Biochemist: Burying a greasy surface is favorable, but burying an unpaired charge is costly, and this mostly helical site mixes both kinds of side chain. It belongs to a MerR family transcriptional regulator from Eubacteriales.

The target sequence is: MSVGEKLKLFRNKKDLTLKELNKLTGISISFISDIENNRRNPSIDNLKILAKALDVQVSQLLDEGTSRLPQKNISIDDKLDELEEDMKILFLKAKKLSKEDRQKVLKMMDIFVEENNN

The starting binder, a 94-residue miniprotein, is: SEKFEAFDTIFEFRKKYPDKEKGLIMIALAAIAIAEQGEKEGVDEKALKEFQKALKKFDKVLEDGIDEKDAKKVRKKLLKSLMKINKALRKLMQ

Co-folded model of the target and the binder:
């Protein structure tokens, strides 16, 4: 059962509309709908907010088996253990960066690439 | 889709040449992770296609580099492809 399916299940169990869940969470109606219909994956922070509003644990909303895009059956998570430990740590940490921190890392990557281009 | 096929080539290259181009490959991995999270949050479709195109070029450079004898040539091509990846990632994250 996907994260979206679990979200819809628990929302319906609480007898809440999308509008009511929006009021409880501050998350827009369209974003909640996108999550429930598997058009978007929620962030960890969004999952915490939704779980609190639905009186469930974050783990009850998580789909631990579906963390990546389903493309040619290539799962990045399935291949992470083939990487060196520092590369695996880098990839996992980069995936968890805030939007602000992603911009900072991009600037550092630009500097590194420019310095090594002679 | 084809946007993450560079992972398979990265793994093959790392297995064959564990001591080559580690820093550049780490940058590519970080770019892929950032792009993946950006896509989940919703991104401009044109910017995503540009990023995918840059990744394919990086993948091709890695594939061609597996049997290339001139290590400086491989590194120079990888740096050039990484510059394109970073430019595309900047647009994707706007």
């Amino acid at each position: 059962m996907s994260v979206g399916e679990k979200l819809k299940l628990f929302r319906n169990k609480k007898d809440l509309t999308l509008k009511e869940l929006n009021k409880l969470t501050g998350i827009s109606i369209s974003f909640i709908s996108d999550i429930e219909n598997n058009r978007r994956n929620p962030s960890i922070d969004n999952l915490k907010i939704l779980a609190k509003a639905l009186d469930v644990q974050v783990s009850q909303l998580l789909d631990e088996g579906t963390s990546r895009l389903p493309q040619k059956n290539i799962s990045i998570d399935d291949k992470l253990d083939e990487l060196e430990e520092d590369m695996k740590i880098l990839f996992l940490k980069a995936k968890k960066l805030s939007k602000e921190d992603r911009q900072k890392v991009l600037k550092m990557m630009d500097i590194f690439v420019e310095e090594n281009n002679n | 889709s084809e946007k993450f096929e560079a992972f398979d080539t990265i793994f093959e290259f790392r297995k064959k040449y564990p001591d080559k181009e580690k820093g550049l490959i780490m940058i590519a991995l970080a770019a892929i992770a950032i792009a993946e999270q950006g896509e989940k949050e919703g991104v401009d479709e044109k910017a995503l296609k540009e990023f995918q195109k840059a990744l394919k070029k990086f993948d091709k450079v890695l594939e061609d580099g597996i049997d290339e004898k001139d290590a400086k040539k491989v590194r120079k091509k990888l740096l050039k492809s990484l510059m394109k990846i970073n430019k595309a990632l900047r647009k994707l994250m706007q």

Structural biologist: Each trial is compared with the running best, initially that starting binder. All the structures and binding outcomes here are computed, not measured.

Biochemist: The first trial puts leucine in place of the binder's Lys3, aspartate in place of Lys40 and lysine in place of Met83. Is that a help, a hindrance or neither?

Structural biologist: A predicted hindrance. These positions lie in helices 1, 2 and 4, respectively. Neither the starting binder nor this variant can be placed reliably on the target, so there are no contacts to explain the result.

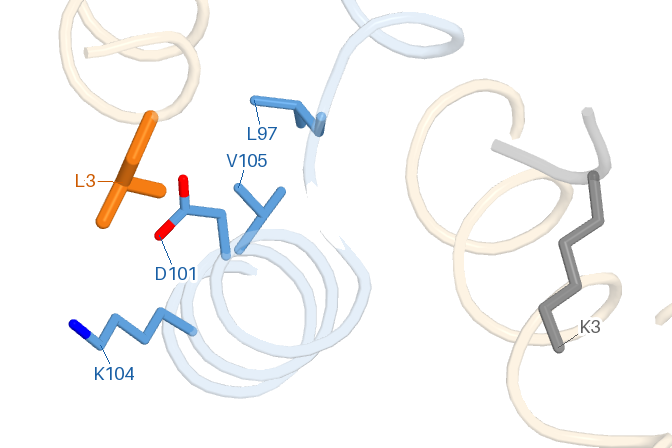
Leucine in place of binder Lys3, overlaid in the variant's pose, with the old side chain gray, the new one orange and target Leu97, Asp101, Lys104 and Val105 blue. The close-ups each come from a single predicted structure, whose polar contacts are dashed; the text goes by what most predictions agree on, which may be fewer bonds.

Biochemist: With lysine in place of Gln37, leucine in place of Lys40 and histidine in place of Leu82, does the binder retain less affinity than the running best?

Structural biologist: Yes, it is predicted to retain less. Helix 2 has a positive charge shifted by about a turn, and helix 4 loses a hydrophobic side chain. The binding arrangement is uncertain, and I can't separate these effects.

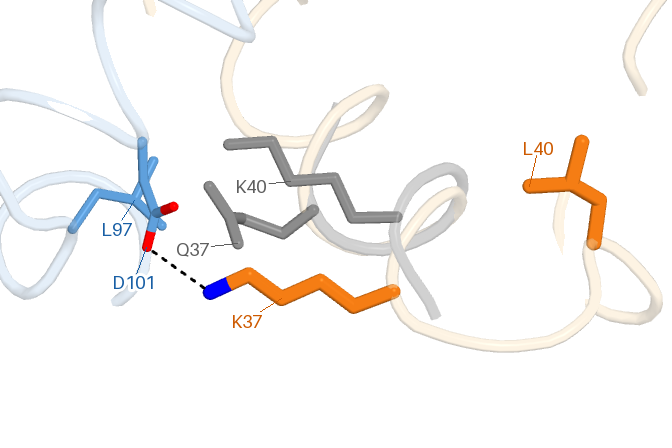
Leucine in place of binder Lys40 and lysine in place of Gln37, with target Leu97 and Asp101.

Biochemist: Tell me whether leucine in place of the binder's Lys40 affects binding on its own.

Structural biologist: It seems to: modelled binding weakens. Exchanging this charge on helix 2 for a hydrocarbon is enough to set the design back, though without a dependable complex I can't say why.

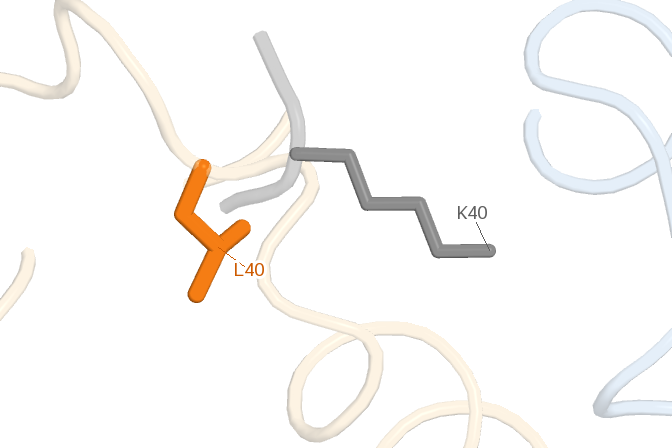
Leucine in place of binder Lys40, with no target residue near enough to draw.

Biochemist: What is your verdict on methionine in place of the binder's Lys3?

Structural biologist: A hindrance, by the prediction. Methionine keeps a long, flexible side chain near the start of helix 1 but drops the charge. How that relates to the target is unresolved.

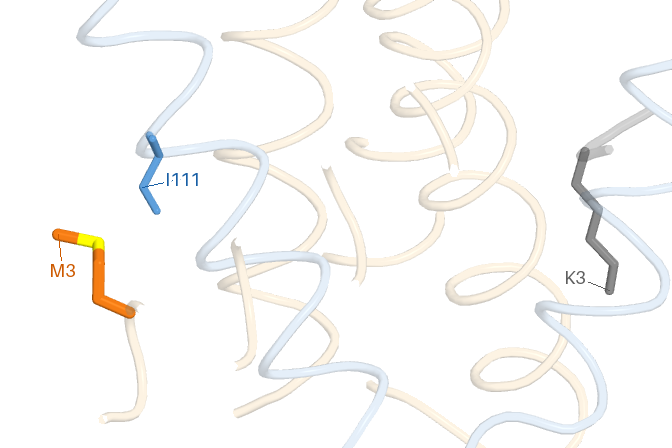
Methionine in place of binder Lys3, with target Ile111.

Biochemist: Does a binder with valine in place of Ile27 and phenylalanine in place of Leu89 retain less affinity?

Structural biologist: Yes, its computed affinity is lower. Both positions stay hydrophobic, with a smaller side chain in helix 2 and a bulkier one in helix 4. Either might disturb packing, but I have no trustworthy interface to check that against.

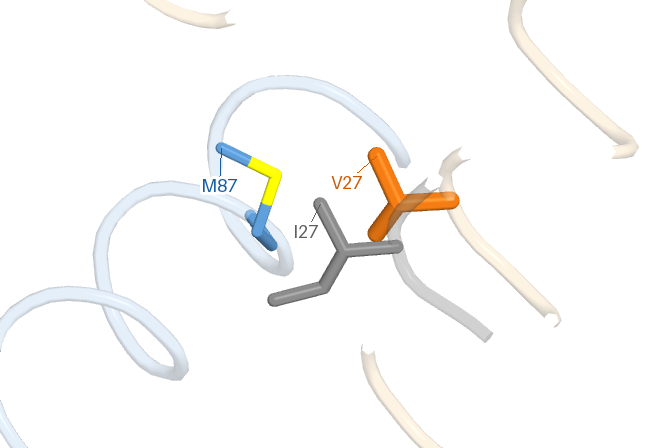
Valine in place of binder Ile27, with target Met87.

Biochemist: Tell me whether histidine in place of the binder's Lys3, with asparagine in place of Gln37, affects binding.

Structural biologist: It appears to: predicted binding weakens, and the docking remains too uncertain to interpret. All three variants that replace Lys3 fare worse, although only methionine is tested alone.

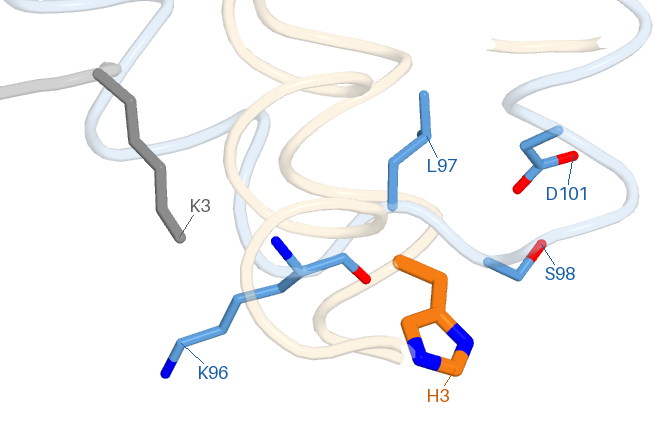
Histidine in place of binder Lys3, with target Lys96, Leu97, Ser98 and Asp101.

Biochemist: How do you judge isoleucine in place of the binder's Leu29, leucine in place of Ile34 and phenylalanine in place of Leu79: help, hindrance or neither?

Structural biologist: An expected hindrance. The two substitutions in helix 2 change only the branching of the side chains, while the one in helix 4 adds an aromatic ring. This reshaping yields no convincing fit to the target, and the cause of the loss stays open.

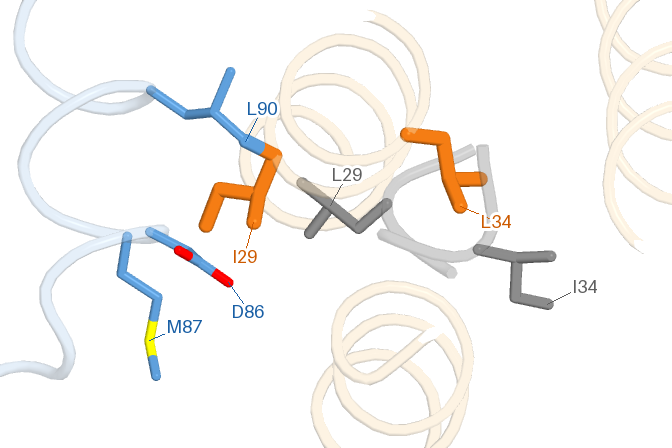
Leucine in place of binder Ile34 and isoleucine in place of Leu29, with target Asp86, Met87 and Leu90.

Biochemist: With glutamate in place of Phe4 and leucine in place of Phe11, does the binder hold less affinity than the running best?

Structural biologist: Yes, it is modelled to hold less. Helix 1 gives up two aromatic rings and gains a negative charge. With the substitutions made together and no settled complex, I can't blame either one.

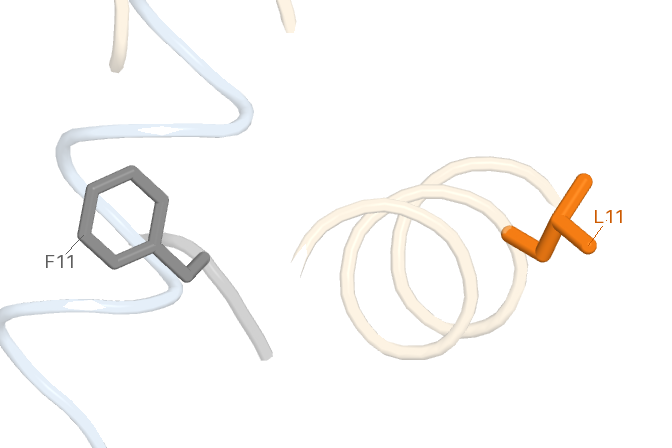
Leucine in place of binder Phe11, with no target residue close enough to show.

Biochemist: Does binding respond to histidine in place of the binder's Ser1, threonine in place of Phe11 and valine in place of Glu39?

Structural biologist: It seems to: computed binding weakens. Position 1 is in the terminal loop, while threonine and valine enter helices 1 and 2. Both branch close to the backbone, which helices tend to dislike, but that is only a possible explanation, with no reliable contacts behind it.

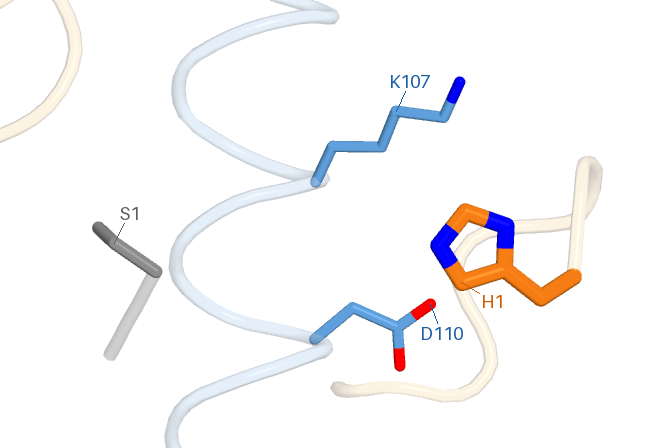
Histidine in place of binder Ser1, with target Lys107 and Asp110.

Biochemist: Could you give me your verdict on aspartate in place of the binder's Glu36?

Structural biologist: A hindrance to predicted binding. Aspartate keeps the charge in helix 2 but has less reach and forms helices less readily. Either could matter, though the placement on the target is still doubtful. The starting binder remains the running best.

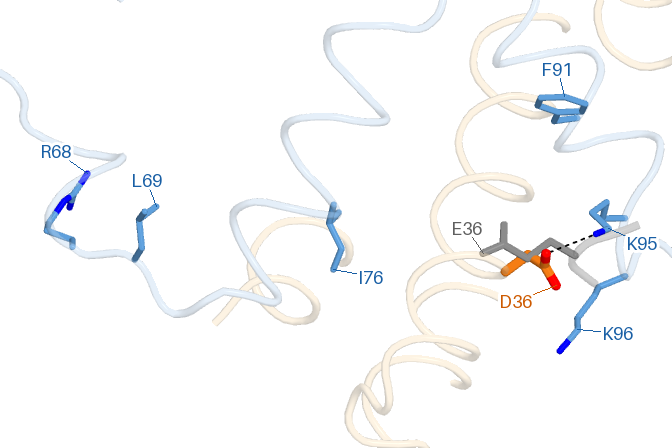
Aspartate in place of binder Glu36, with target Arg68, Leu69, Ile76, Phe91, Lys95 and Lys96.

Biochemist: Take isoleucine in place of the binder's Ala30, alanine in place of Gly38 and lysine in place of Met83. Does that variant retain less affinity?

Structural biologist: No, it is predicted to hold far more, and all three substitutions carry forward into a new running best. There is now a well-defined complex. In helix 2, binder Ile30 nestles against target Leu90 and Met109, plausibly filling hydrophobic space that alanine is too small to occupy. Binder Ala38 only grazes target Arg102, but may steady the helix better than flexible glycine. In helix 4, binder Lys83 lies against target Val113 and forms a salt bridge with target Glu114.

Biochemist: Can you tell which matters most?

Structural biologist: No, none is tested alone. Lysine at 83 also appears in the first trial, which fares worse, so it does not guarantee a gain.

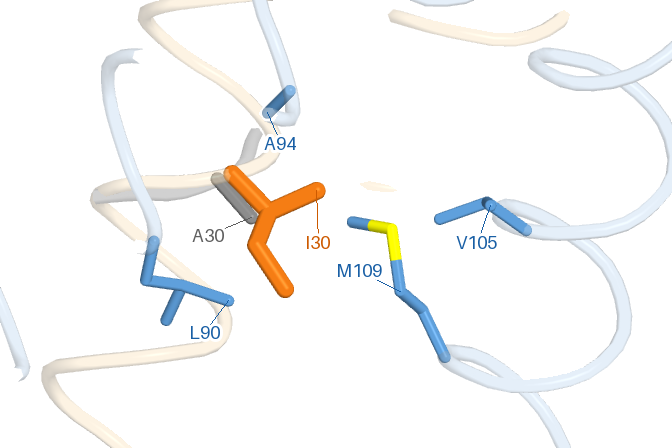
Isoleucine in place of binder Ala30, with target Leu90, Ala94, Val105 and Met109.

Biochemist: Tell me whether glutamine in place of the binder's Met93 affects binding.

Structural biologist: It seems to: predicted binding weakens sharply, so methionine stays. Near the end of helix 4, Met93 rests against target Arg102, Gln103 and Leu106. With glutamine, the binder no longer has a clear placement at all. The two side chains are similar in length, so I infer that a polar amide is a poor match for the leucine and the hydrocarbon stems of its neighbors.

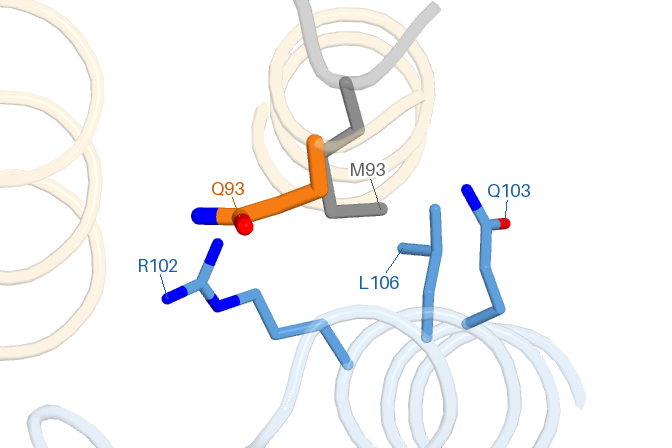
Glutamine in place of binder Met93, overlaid on the earlier pose, with target Arg102, Gln103 and Leu106.

Biochemist: Is threonine in place of the binder's Glu41 a help, a hindrance or neither?

Structural biologist: A hindrance in the model, so glutamate stays. Glu41, in helix 2, forms a salt bridge with target Arg102, whereas the short, neutral threonine makes no lasting contact. Elsewhere, binder Phe7 loses its packing against target Leu80 and Phe91. Binder Lys40 also stops sitting near the like charge of target Lys95, but any relief from that apparently fails to cover the losses.

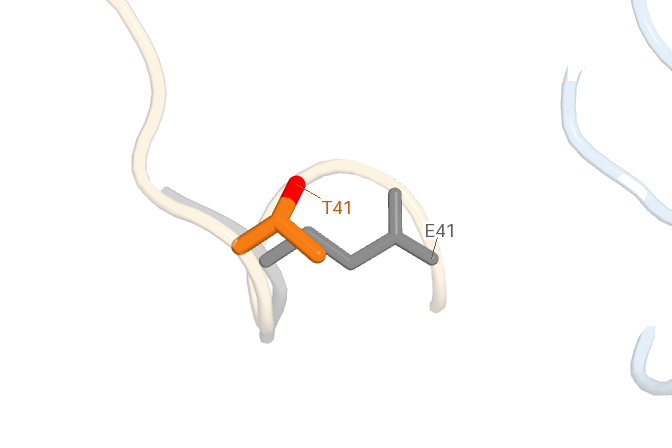
Threonine in place of binder Glu41, with no target residue near enough to draw.

Biochemist: With tyrosine in place of Phe4 and glutamate in place of Gln37, does the binder retain less affinity than the running best?

Structural biologist: No, its predicted affinity is higher, and both substitutions are kept. In helix 1, Phe4 merely brushes target Ile76, while tyrosine sits against both Ile76 and Lys79 of the target. In helix 2, Gln37 already lies along target Lys95. Glutamate, with nearly the same shape, preserves that contact and adds a salt bridge to the lysine. The gain could come from the fuller packing, the charge pair or both.

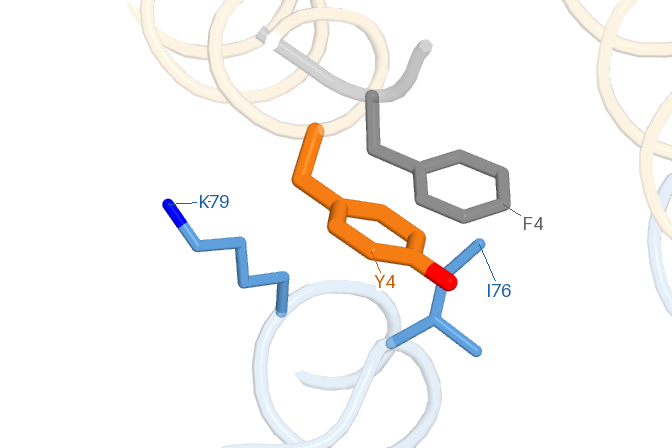
Tyrosine in place of binder Phe4, with target Ile76 and Lys79.

Biochemist: Tell me whether leucine in place of the binder's Phe11, now by itself, affects binding.

Structural biologist: It seems to: modelled binding improves greatly, making this the running best. In helix 1, Phe11 contacts only target Glu82, whereas leucine meets target Lys79, Glu82 and Leu83. Binder Tyr4 also gains contacts with target Ile74 and Ser75, plus a hydrogen bond to target Lys79. The smaller side chain may let the helix settle more snugly.

Biochemist: Yet the same leucine is in a losing variant earlier.

Structural biologist: There it comes with glutamate at position 4, in a binder lacking a defined interface. A combination can fail even though one of its substitutions is valuable in another setting.

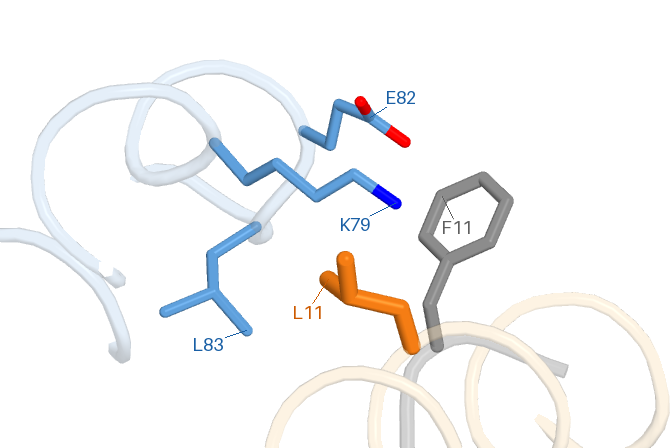
Leucine in place of binder Phe11, with target Lys79, Glu82 and Leu83.

Biochemist: What is your verdict on serine in place of the binder's Gln52: help, hindrance or neither?

Structural biologist: Neither, really: predicted binding is about the same. This position is in helix 3, and neither side chain engages the target consistently, which probably explains the indifference. The running best keeps glutamine.

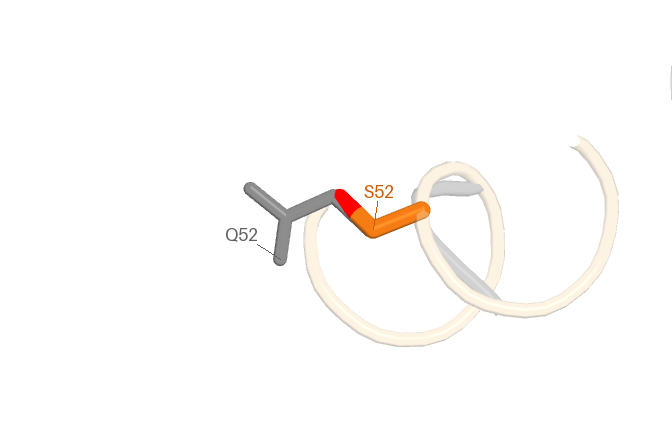
Serine in place of binder Gln52, with no target residue close enough to show.

Biochemist: Which design comes out best overall?

Structural biologist: The one carrying Tyr4, Leu11, Ile30, Glu37, Ala38 and Lys83. It is predicted to bind far better than the start, with a confidently modelled interface.

Its sequence is: SEKYEAFDTILEFRKKYPDKEKGLIMIALIAIAIAEEAEKEGVDEKALKEFQKALKKFDKVLEDGIDEKDAKKVRKKLLKSLKKINKALRKLMQ

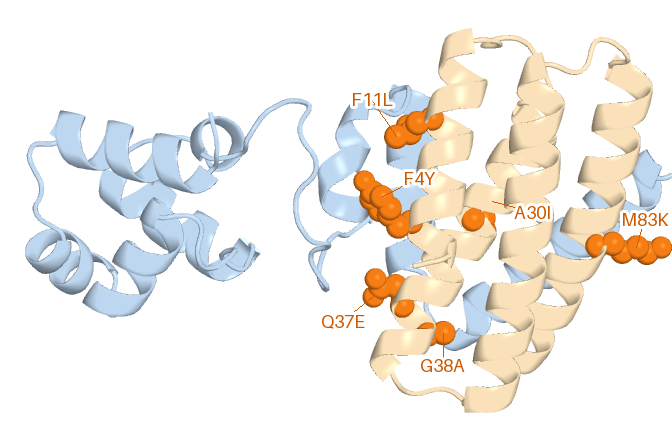
The whole final complex, with the target pale blue, the binder pale orange and the side chains that differ from the start as orange spheres.

Biochemist: So what does this target want from a binder?

Structural biologist: The predictions favor a hydrophobic face built from helices 1, 2 and 4. On helix 1, binder Tyr4, Phe7 and Leu11 cover the target stretch from Ile74 to Leu83, with leucine preferred to phenylalanine at 11. On helix 2, binder Met26, Leu29, Ile30 and Ala33 cover target Met87, Leu90, Phe91 and Ala94. On helix 4, binder Leu89 and Met93 meet target Leu106, while binder Leu79 and Lys83 meet target Val113. The salt bridge from Lys83 is absent in the final complex.

Around that face, they favor complementary charges. The binder's acidic Asp8, Glu37 and Glu41 pair with target Lys79, Lys95 and Arg102, respectively, and its basic Arg14, Lys15, Lys22 and Arg90 pair with target Glu84, Glu82, Asp86 and Asp110. Many of these positions are never varied, so their roles rest on the modelled structure alone.

Biochemist: And what should a designer avoid?

Structural biologist: The predictions argue most clearly against polar glutamine at binder position 93, and against trading the acid at 41 for threonine. Binder Glu36 and Lys40 lie near like charges on the target, yet the variants that replace them fare worse in the starting background, so those replacements offer no remedy. What the predictions favor is nonpolar side chains sized to fit, bordered by charged ones long enough to reach their partners.